Interviewer: The target is a DUF6968 domain-containing protein from unclassified Acidovorax, and the binder is a nanobody of 114 residues. The two sequences are these.
Target: MATSSFIAYRSIYAVSQDGGSRMVCLSIGAPYQMSQDEWACAVGLSGLHENLHDIHAADSWQALQLAAQFIRKLLGYFVEEGGKLYWPSPDVEIALQELFPYTTGPRNGP
Starting nanobody, the first template: QVQLVESGGGLVQAEGSLRLSCLVSGDTSSAVFMGWYRQAPGKQREFVARIYSRGRTSYADSVRGRFTISKDNSKKTLYLQMGSLQPEDTAVYYCRLVGNYDYWGQGTQVTVSS

The two are predicted to dock like this:
């Protein structure tokens, strides 16, 4: 687990296409200011990707939003290559929307 | 800014071999992986091969055992060694870098004749 600087975290179970399995910890740190016009936000996917670089943006809101989207993006690539994501118990496969629910403007469905 | 420039495409006979290169310029310190995708006429772009910054590789089932992805960090170049080529491998091949920002190359044509 990362330090107490996390503002959100959760564990999931990942199984690679070749059968390797592991616990993965998703984490997002509090956005912090680098300079007058630059903010950063720590991201983690420990167990799948170590030592990810902080996400940079013009303000704290954008940094936080991009951090979450980055985690979703990397998990999406893991699934693209044949990986599967599961809740730790029961072993139910995760659809990425379950981890990253959000509302966009008016919808007309699929 | 990152730029990706593919080369090495061309016409090759079935069962032949070809090596694609992707020259990388710019700051890649945040890269999580690089890879190759391809798009045949009338089809969606599809994943071919991927190499992560720490060296792990992954391949689409259709190319496993025939293609090998590799990189040379000193030359800032990503490679795709393609063997046992078949007409179904005909496509435009694109280099991709994924990290804090994502990049595509402009593509290189590979045509496999029977």
């Amino acid at each position: 687990m990362a330090t107490s600087s996390f503002i959100a975290y959760r564990s999931i179970y990942a199984v690679s296409q070749d059968g390797g399995s592991r616990m993965v910890c998703l984490s997002i740190g509090a956005p912090y200011q680098m300079s007058q016009d630059e903010w950063a936000c720590a991201v983690g996917l420990s167990g799948l990707h170590e030592n990810l670089h902080d996400i940079h943006a013009a303000d704290s809101w954008q940094a936080l939003q991009l951090a979450a989207q980055f985690i979703r993006k990397l998990l999406g690539y893991f699934v693209e290559e044949g990986g599967k994501l599961y809740w730790p118990s029961p072993d139910v496969e995760i659809a990425l929307q379950e981890l990253f629910p959000y509302t966009t403007g008016p919808r007309n469905g699929p | 800014q990152v730029q990706l420039v593919e080369s090495g495409g061309g016409l090759v006979q079935a069962e032949g071999s070809l090596r694609l290169s992707c020259l990388v310029s710019g700051d890649t310190s945040s890269a999580v992986f690089m890879g190759w995708y391809r798009q045949a006429p009338g089809k969606q772009r599809e994943f071919v091969a991927r190499i992560y910054s720490r060296g792990r590789t992954s391949y689409a089932d259709s190319v496993r055992g025939r293609f090998t992805i590799s990189k040379d960090n000193s030359k800032k170049t990503l490679y795709l060694q393609m063997g046992s080529l078949q007409p179904e491998d005909t496509a435009v091949y694109y280099c991709r870098l994924v990290g804090n920002y994502d990049y595509w190359g402009q593509g290189t044509q590979v045509t496999v004749s029977s």
Where does the nanobody sit?

Designer: It sits on a helix carrying Phe70, Lys73, Leu74, Tyr77, Glu80 and Glu81, and on a nearby loop with His49, His53 and Asp54. In the starting model, CDR1 lies near His53, His49 and Tyr77. In CDR2, Arg50 and Tyr52 meet Tyr77 and the acidic pair Glu80 and Glu81. In CDR3, Asp102 pairs with Lys73. Residues are numbered sequentially along each chain. The structures are models and the rankings are computed from them, so every statement about binding here is a prediction, not a measurement.

Interviewer: The first variant carries S58A in CDR2 and N100H in CDR3. How does it rank?

Designer: It ranks higher than the template and becomes the new one. Ser58 hydrogen-bonds to target Glu81 and packs against it; Ala58 keeps only the packing. Asn100 bonds to the backbone of Asp54, whereas His100 bonds to the backbone of His53 and also packs on His53, Ile55 and Phe70. The larger aromatic ring probably suits that pocket, though the pair was scored together.

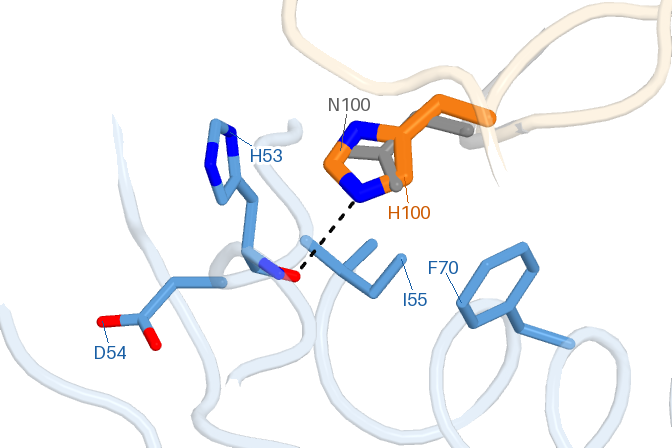
N100H beside target residues His53, Asp54, Ile55 and Phe70, with the old side chain gray, the new one orange and the target blue. These views use one predicted model apiece and draw its polar contacts as dashes; only those that persist from model to model count as bonds in the text.

Interviewer: Next come F33G in CDR1 and D102Y in CDR3. What happens?

Designer: This variant is far inferior by the score, so the template stays. Phe33 packs on target Tyr77, and Asp102 packs on Lys73 and forms a salt bridge with it. The model of the variant gives no reliable placement for either new residue. A likely reason is that glycine has no side chain to offer Tyr77 and tyrosine has no negative charge for Lys73, but the two losses can't be separated here.

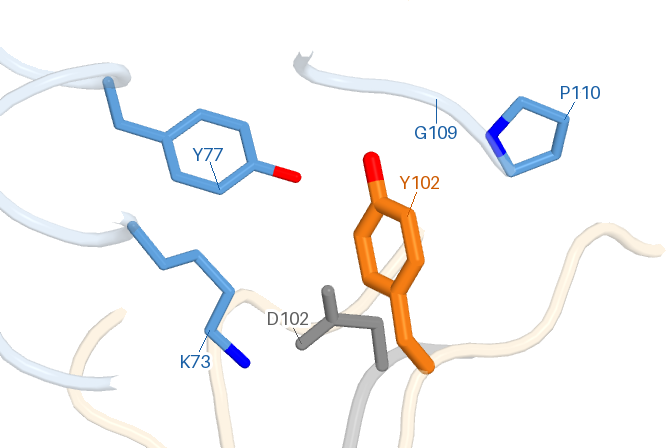
D102Y near target residues Lys73, Tyr77, Gly109 and Pro110, laid onto the earlier design's pose.

Interviewer: R50K in CDR2 keeps the positive charge. Is that enough?

Designer: Not quite: the variant ranks lower than the template. Arg50 bonds to the backbone of target Tyr77, packs on its ring, and forms salt bridges with both Glu80 and Glu81. Lys50 keeps the backbone bond and the Glu81 salt bridge, but loses the one to Glu80 and the packing on Tyr77. Lysine probably covers less of this surface than arginine does.

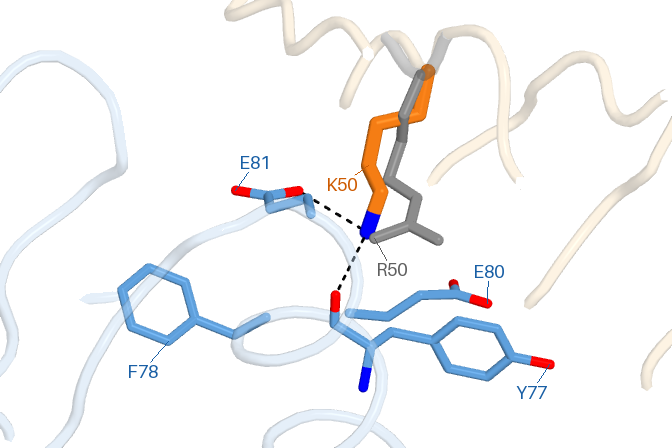
R50K facing target residues Tyr77, Phe78, Glu80 and Glu81.

Interviewer: F33L swaps one hydrophobic side chain for another in CDR1. Where does it land?

Designer: Far below the template, which is unchanged. Leu33 still packs on target Tyr77, as Phe33 does, and the model even gains contacts to Tyr77 from Arg96 and Asp102. The contact list therefore doesn't explain the size of the drop. The loss of an aromatic ring beside Tyr77 is a plausible cause, no more.

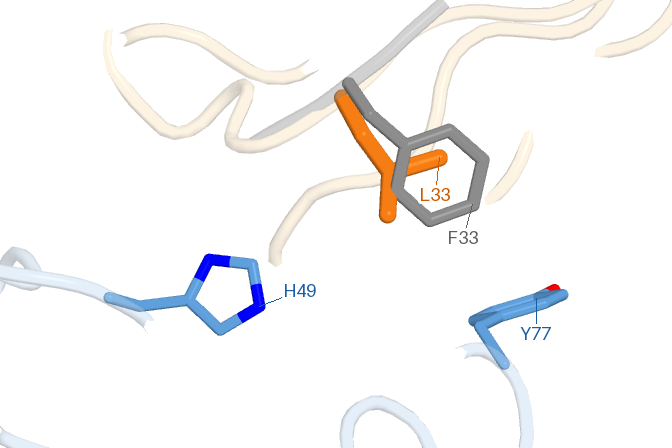
F33L next to target residues His49 and Tyr77.

Interviewer: S30N, also in CDR1, changes one small polar residue for a slightly larger one. What does it do?

Designer: It is superior by the score and is carried forward as the template. Ser30 makes only marginal contact with target His53, while Asn30 packs against it. The longer side chain probably reaches the histidine better and stays polar.

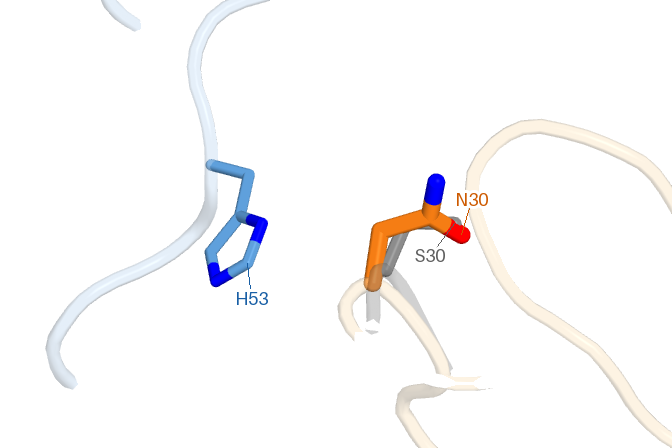
S30N beside target residue His53.

Interviewer: Now two larger side chains together, A58H in CDR2 and V98W in CDR3. How do they fare?

Designer: The variant ranks far lower, and the template holds. Ala58 packs on target Glu81 and Val98 packs on Tyr77; neither replacement settles into a dependable position. Both new side chains are much bulkier, so crowding is a reasonable suspicion, but the result doesn't say which one is responsible.

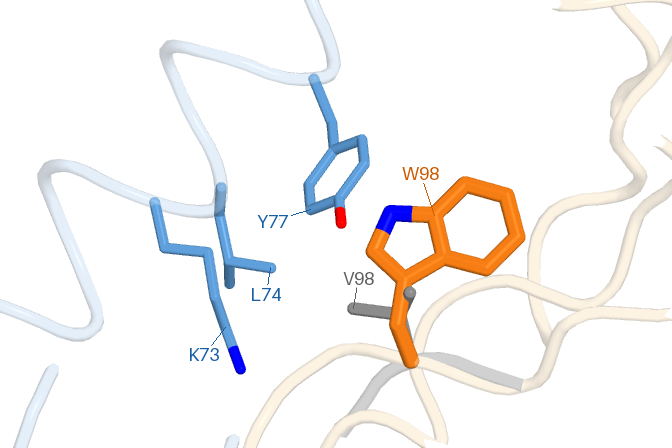
V98W near target residues Lys73, Leu74 and Tyr77, laid onto the earlier design's pose.

Interviewer: R50G and Y52S both trim CDR2. What is the effect?

Designer: A large drop: the variant is far inferior by the score and is set aside. Arg50 holds target Tyr77, Glu80 and Glu81, while Tyr52 packs on His49 and Glu81 and hydrogen-bonds to Glu81. With both cut back, the model no longer places either residue with confidence. The likely reason is the joint loss of charge and aromatic surface.

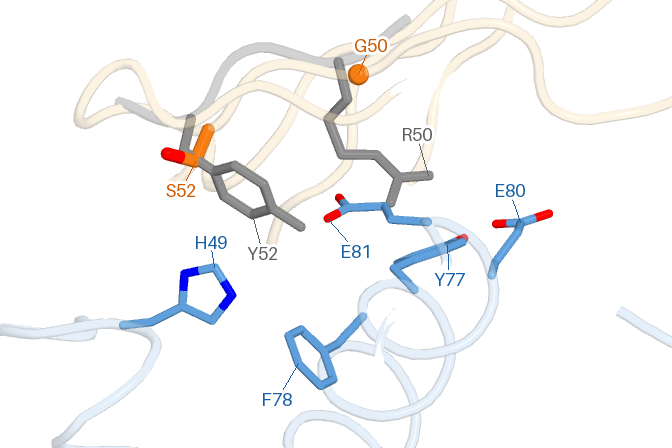
R50G and Y52S facing target residues His49, Tyr77, Phe78, Glu80 and Glu81.

Interviewer: S29W in CDR1 is paired with A58R in CDR2, which puts a positive charge near Glu81. Does the score respond?

Designer: It does, downward: the variant ranks far below the template. Ser29 gives a backbone hydrogen bond to target His53, and Ala58 packs on Glu81. Neither Trp29 nor Arg58 gets a trustworthy placement. An opposite charge near Glu81 looks attractive on paper, but size may outweigh it, and Trp29 could equally be at fault.

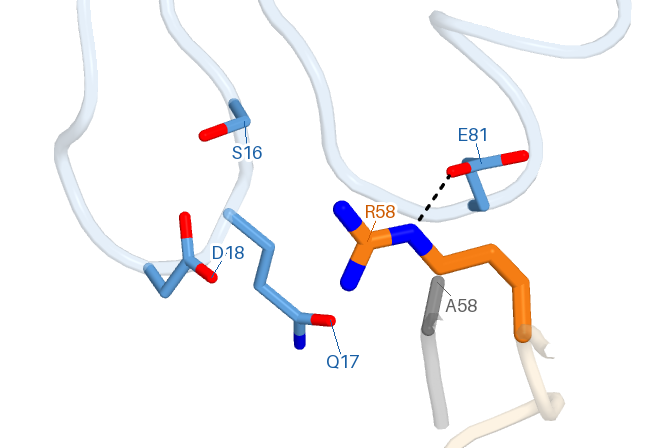
A58R near target residues Ser16, Gln17, Asp18 and Glu81.

Interviewer: R54D in CDR2 and R96K in CDR3 come next. What do they give?

Designer: A variant that ranks higher, so both replacements enter the template. Arg54 only grazes target Glu50, and Asp54 has no lasting contact. Lys96 keeps the hydrogen bond that Arg96 makes to Tyr77. Elsewhere, Arg56 trades its salt bridge with Glu81 for a bond to the backbone of Leu48, and His100 adds a backbone bond to Lys73. These contacts don't clearly account for the gain, and it can't be assigned to either replacement.

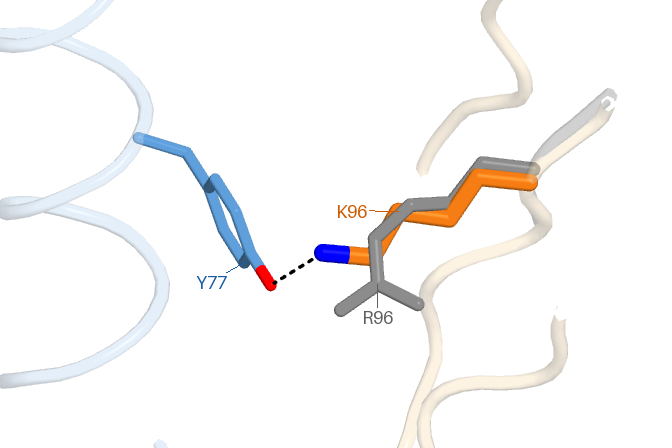
R96K beside target residue Tyr77.

Interviewer: D102N, in CDR3, removes a charge and nearly nothing else. Does that matter?

Designer: Yes, the variant is inferior by the score. In the template, Asp102 forms a salt bridge with target Lys73, packs on it, and hydrogen-bonds to Tyr77. Asn102 still packs on Lys73 and bonds to both residues, but it can't form the salt bridge. Since the shape is so similar, the missing negative charge is the likeliest reason.

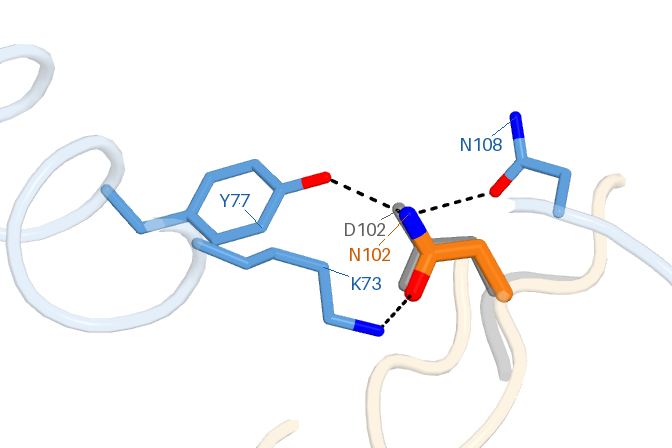
D102N near target residues Lys73, Tyr77 and Asn108.

Interviewer: What about N30K in CDR1 with D102I in CDR3?

Designer: That one ranks far lower than the template. Lys30 still packs on target His53, as Asn30 does. Ile102, however, only skims Lys73 and Tyr77, where Asp102 has its salt bridge and hydrogen bond. A greasy side chain can't answer a lysine's charge, which probably contributes, although N30K may add to the loss.

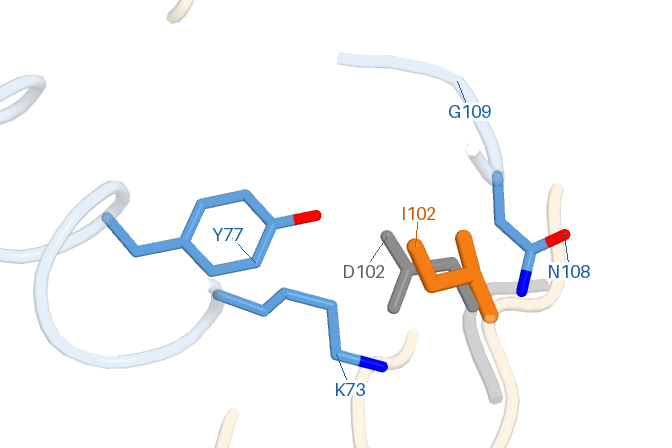
D102I near target residues Lys73, Tyr77, Asn108 and Gly109.

Interviewer: N30S and A58S put serine back at two positions. Does the ranking move?

Designer: Hardly: the variant ranks level with the template, which is kept. Ser30 loses most of the contact that Asn30 has with target His53, while Ser58 regains a hydrogen bond to Glu81 and keeps the packing. One change may offset the other, or both may be minor; the pair can't tell us.

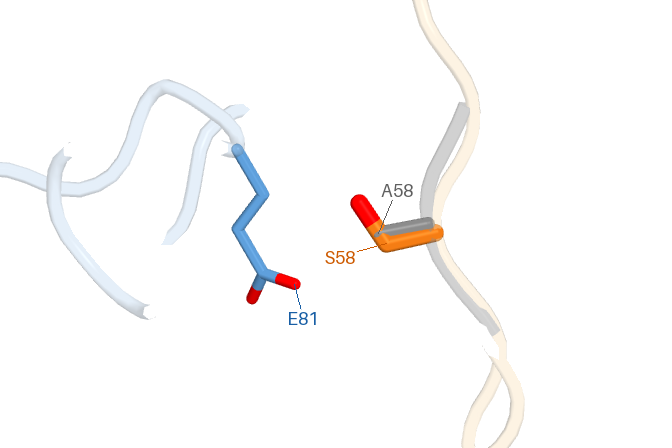
A58S beside target residue Glu81.

Interviewer: And S29P in CDR1 with R56N in CDR2?

Designer: There is no real difference by the score, and the template stays. Pro29 retains the backbone hydrogen bond to target His53. Arg56 bonds to the backbone of Leu48 but lies close to Arg22, a like charge; Asn56 has no stable contact. Losing a bond and a repulsion together may roughly cancel out.

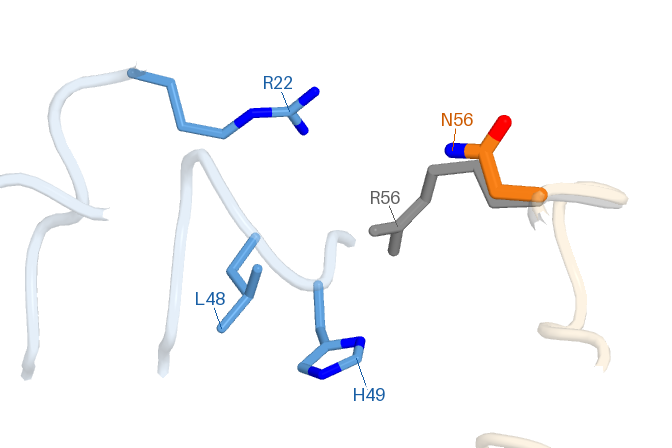
R56N near target residues Arg22, Leu48 and His49.

Interviewer: R50F in CDR2 drops the charge for a ring, alongside G99A in CDR3. What is the verdict?

Designer: Level with the template, so nothing is carried forward. Phe50 gives up the salt bridges to target Glu80 and Glu81 and the bond to the Tyr77 backbone, yet packs on Tyr77 and Glu81. Ala99 keeps the backbone bond to Lys73. Aromatic packing on Tyr77 may make up for the lost charge.

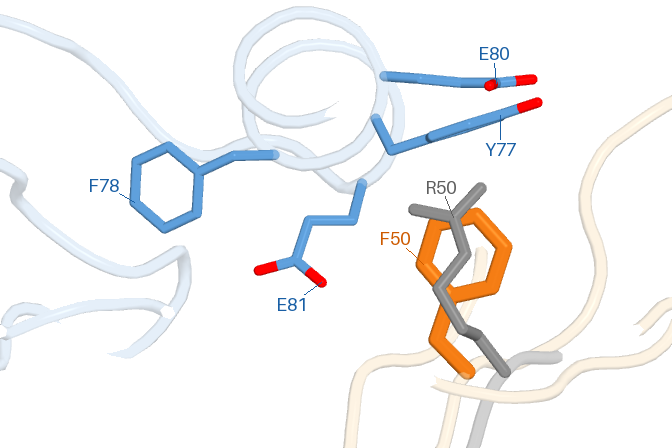
R50F facing target residues Tyr77, Phe78, Glu80 and Glu81.

Interviewer: K96F and H100Y bring two aromatic replacements into CDR3. How do they rank?

Designer: Lower than the template. Phe96 packs on target Tyr77 but loses the hydrogen bond of Lys96. Tyr100 packs on Ile55 and keeps the backbone bond to Lys73, but gives up the contacts His100 has with His53 and Phe70. Fewer polar links probably hurt, with the blame shared or unknown.

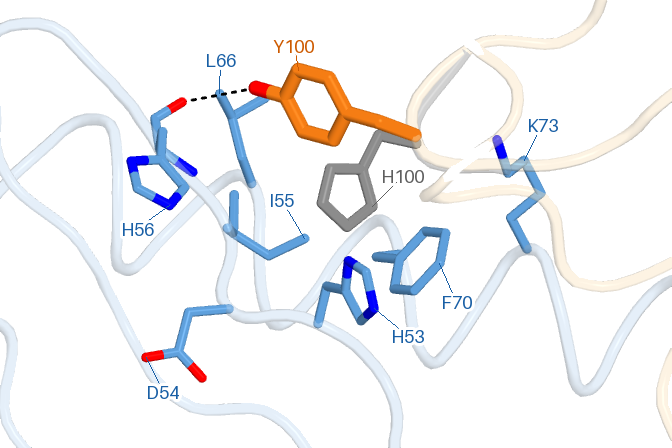
H100Y among target residues His53, Asp54, Ile55, His56, Leu66, Phe70 and Lys73.

Interviewer: S29K in CDR1 and Y101R in CDR3 add two positive charges. Any effect?

Designer: None worth noting; the variant ranks about equal and the template remains. Lys29 keeps the backbone bond to target His53 and adds packing on it. Arg101, like Tyr101, only brushes Lys73. Asn30 swaps its packing on His53 for a hydrogen bond, so the contacts near His53 are largely rearranged.

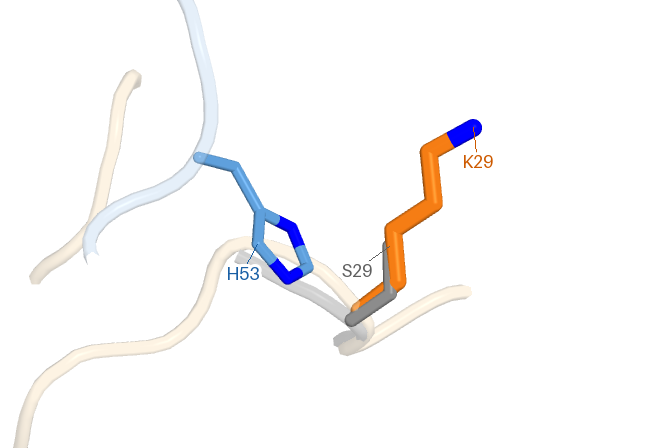
S29K beside target residue His53.

Interviewer: V32L in CDR1 goes with G99E in CDR3. Does the extra bulk pay?

Designer: No, the variant is inferior by the score. Leu32 touches more of the target than Val32, adding Leu52 and Phe70 to His49 and Leu74, and Glu99 keeps the backbone bond to Lys73. But Ser29 loses its bond to His53, and Arg56 its bond to Leu48. Those shifts may matter, though the contacts give no clear reason.

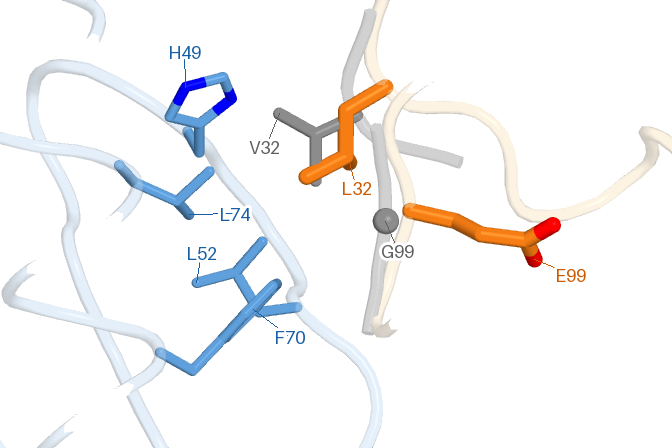
V32L and G99E near target residues His49, Leu52, Phe70 and Leu74.

Interviewer: N30S in CDR1 and H100Y in CDR3 are tried together. Where does that leave things?

Designer: With a lower-ranking variant and the same template. Ser30 mostly loses target His53. Tyr100 packs on His53, Ile55 and Phe70 as His100 does, but its side chain bonds to the backbone of Asp54 instead of His53. The weaker contact at position 30 may contribute, but the cause isn't isolated.

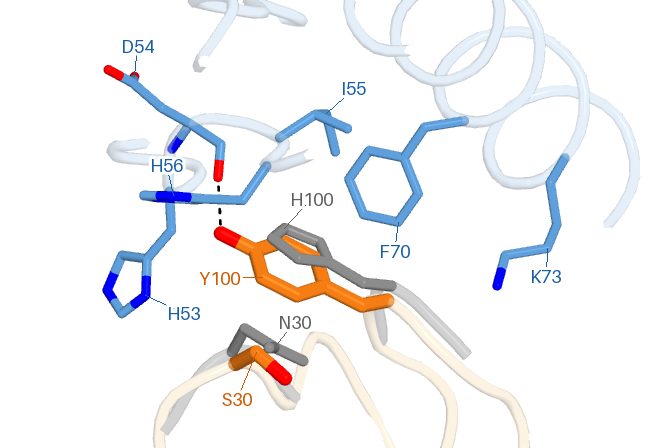
H100Y and N30S among target residues His53, Asp54, Ile55, His56, Phe70 and Lys73.

Interviewer: Which design leads overall?

Designer: The template from the R54D and R96K variant. It carries S30N, R54D, S58A, R96K and N100H, ranks far higher than the start, and has a confidently predicted interface.
Leading nanobody: QVQLVESGGGLVQAEGSLRLSCLVSGDTSNAVFMGWYRQAPGKQREFVARIYSDGRTAYADSVRGRFTISKDNSKKTLYLQMGSLQPEDTAVYYCKLVGHYDYWGQGTQVTVSS

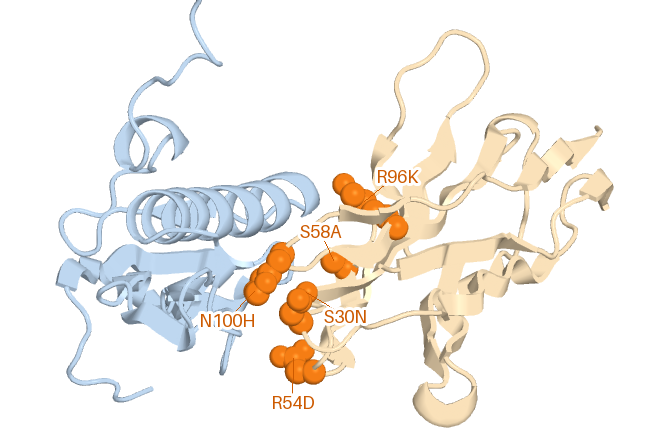
The whole complex, target pale blue and nanobody pale orange, with the side chains that differ from the start as orange spheres.

Interviewer: So what does this target want from a binder?

Designer: The predictions favor an aromatic residue at 33 against Tyr77, since leucine alone costs a great deal there. They favor a negative charge at 102 for Lys73: asparagine ranks lower by itself, and the variants with tyrosine or isoleucine fall much further, though in pairs.

Position 50 wants a side chain that covers Tyr77. Arginine does this while also pairing with Glu80 and Glu81; lysine is inferior, and phenylalanine holds level alongside G99A. Tyr52 is best kept, although it was only tested together with R50G.

At 58, small is the safer choice. Alanine and serine both appear in well-ranked designs, while the variants with histidine or arginine drop sharply, each with a second replacement. At 30, asparagine beats serine when tested alone, yet the N30S and A58S pair ranks level, so the preference is modest. At 100, histidine is favored over tyrosine, which sits in two lower-ranking pairs.

Positions 29 and 56 look more tolerant, but not without limit: proline or lysine at 29 is accepted in pairs, while the variant with tryptophan there falls far. What to avoid, then, is losing the ring at 33 or the charge at 102, stripping 50 and 52 together, and, more tentatively, forcing bulk in at 58 or 98.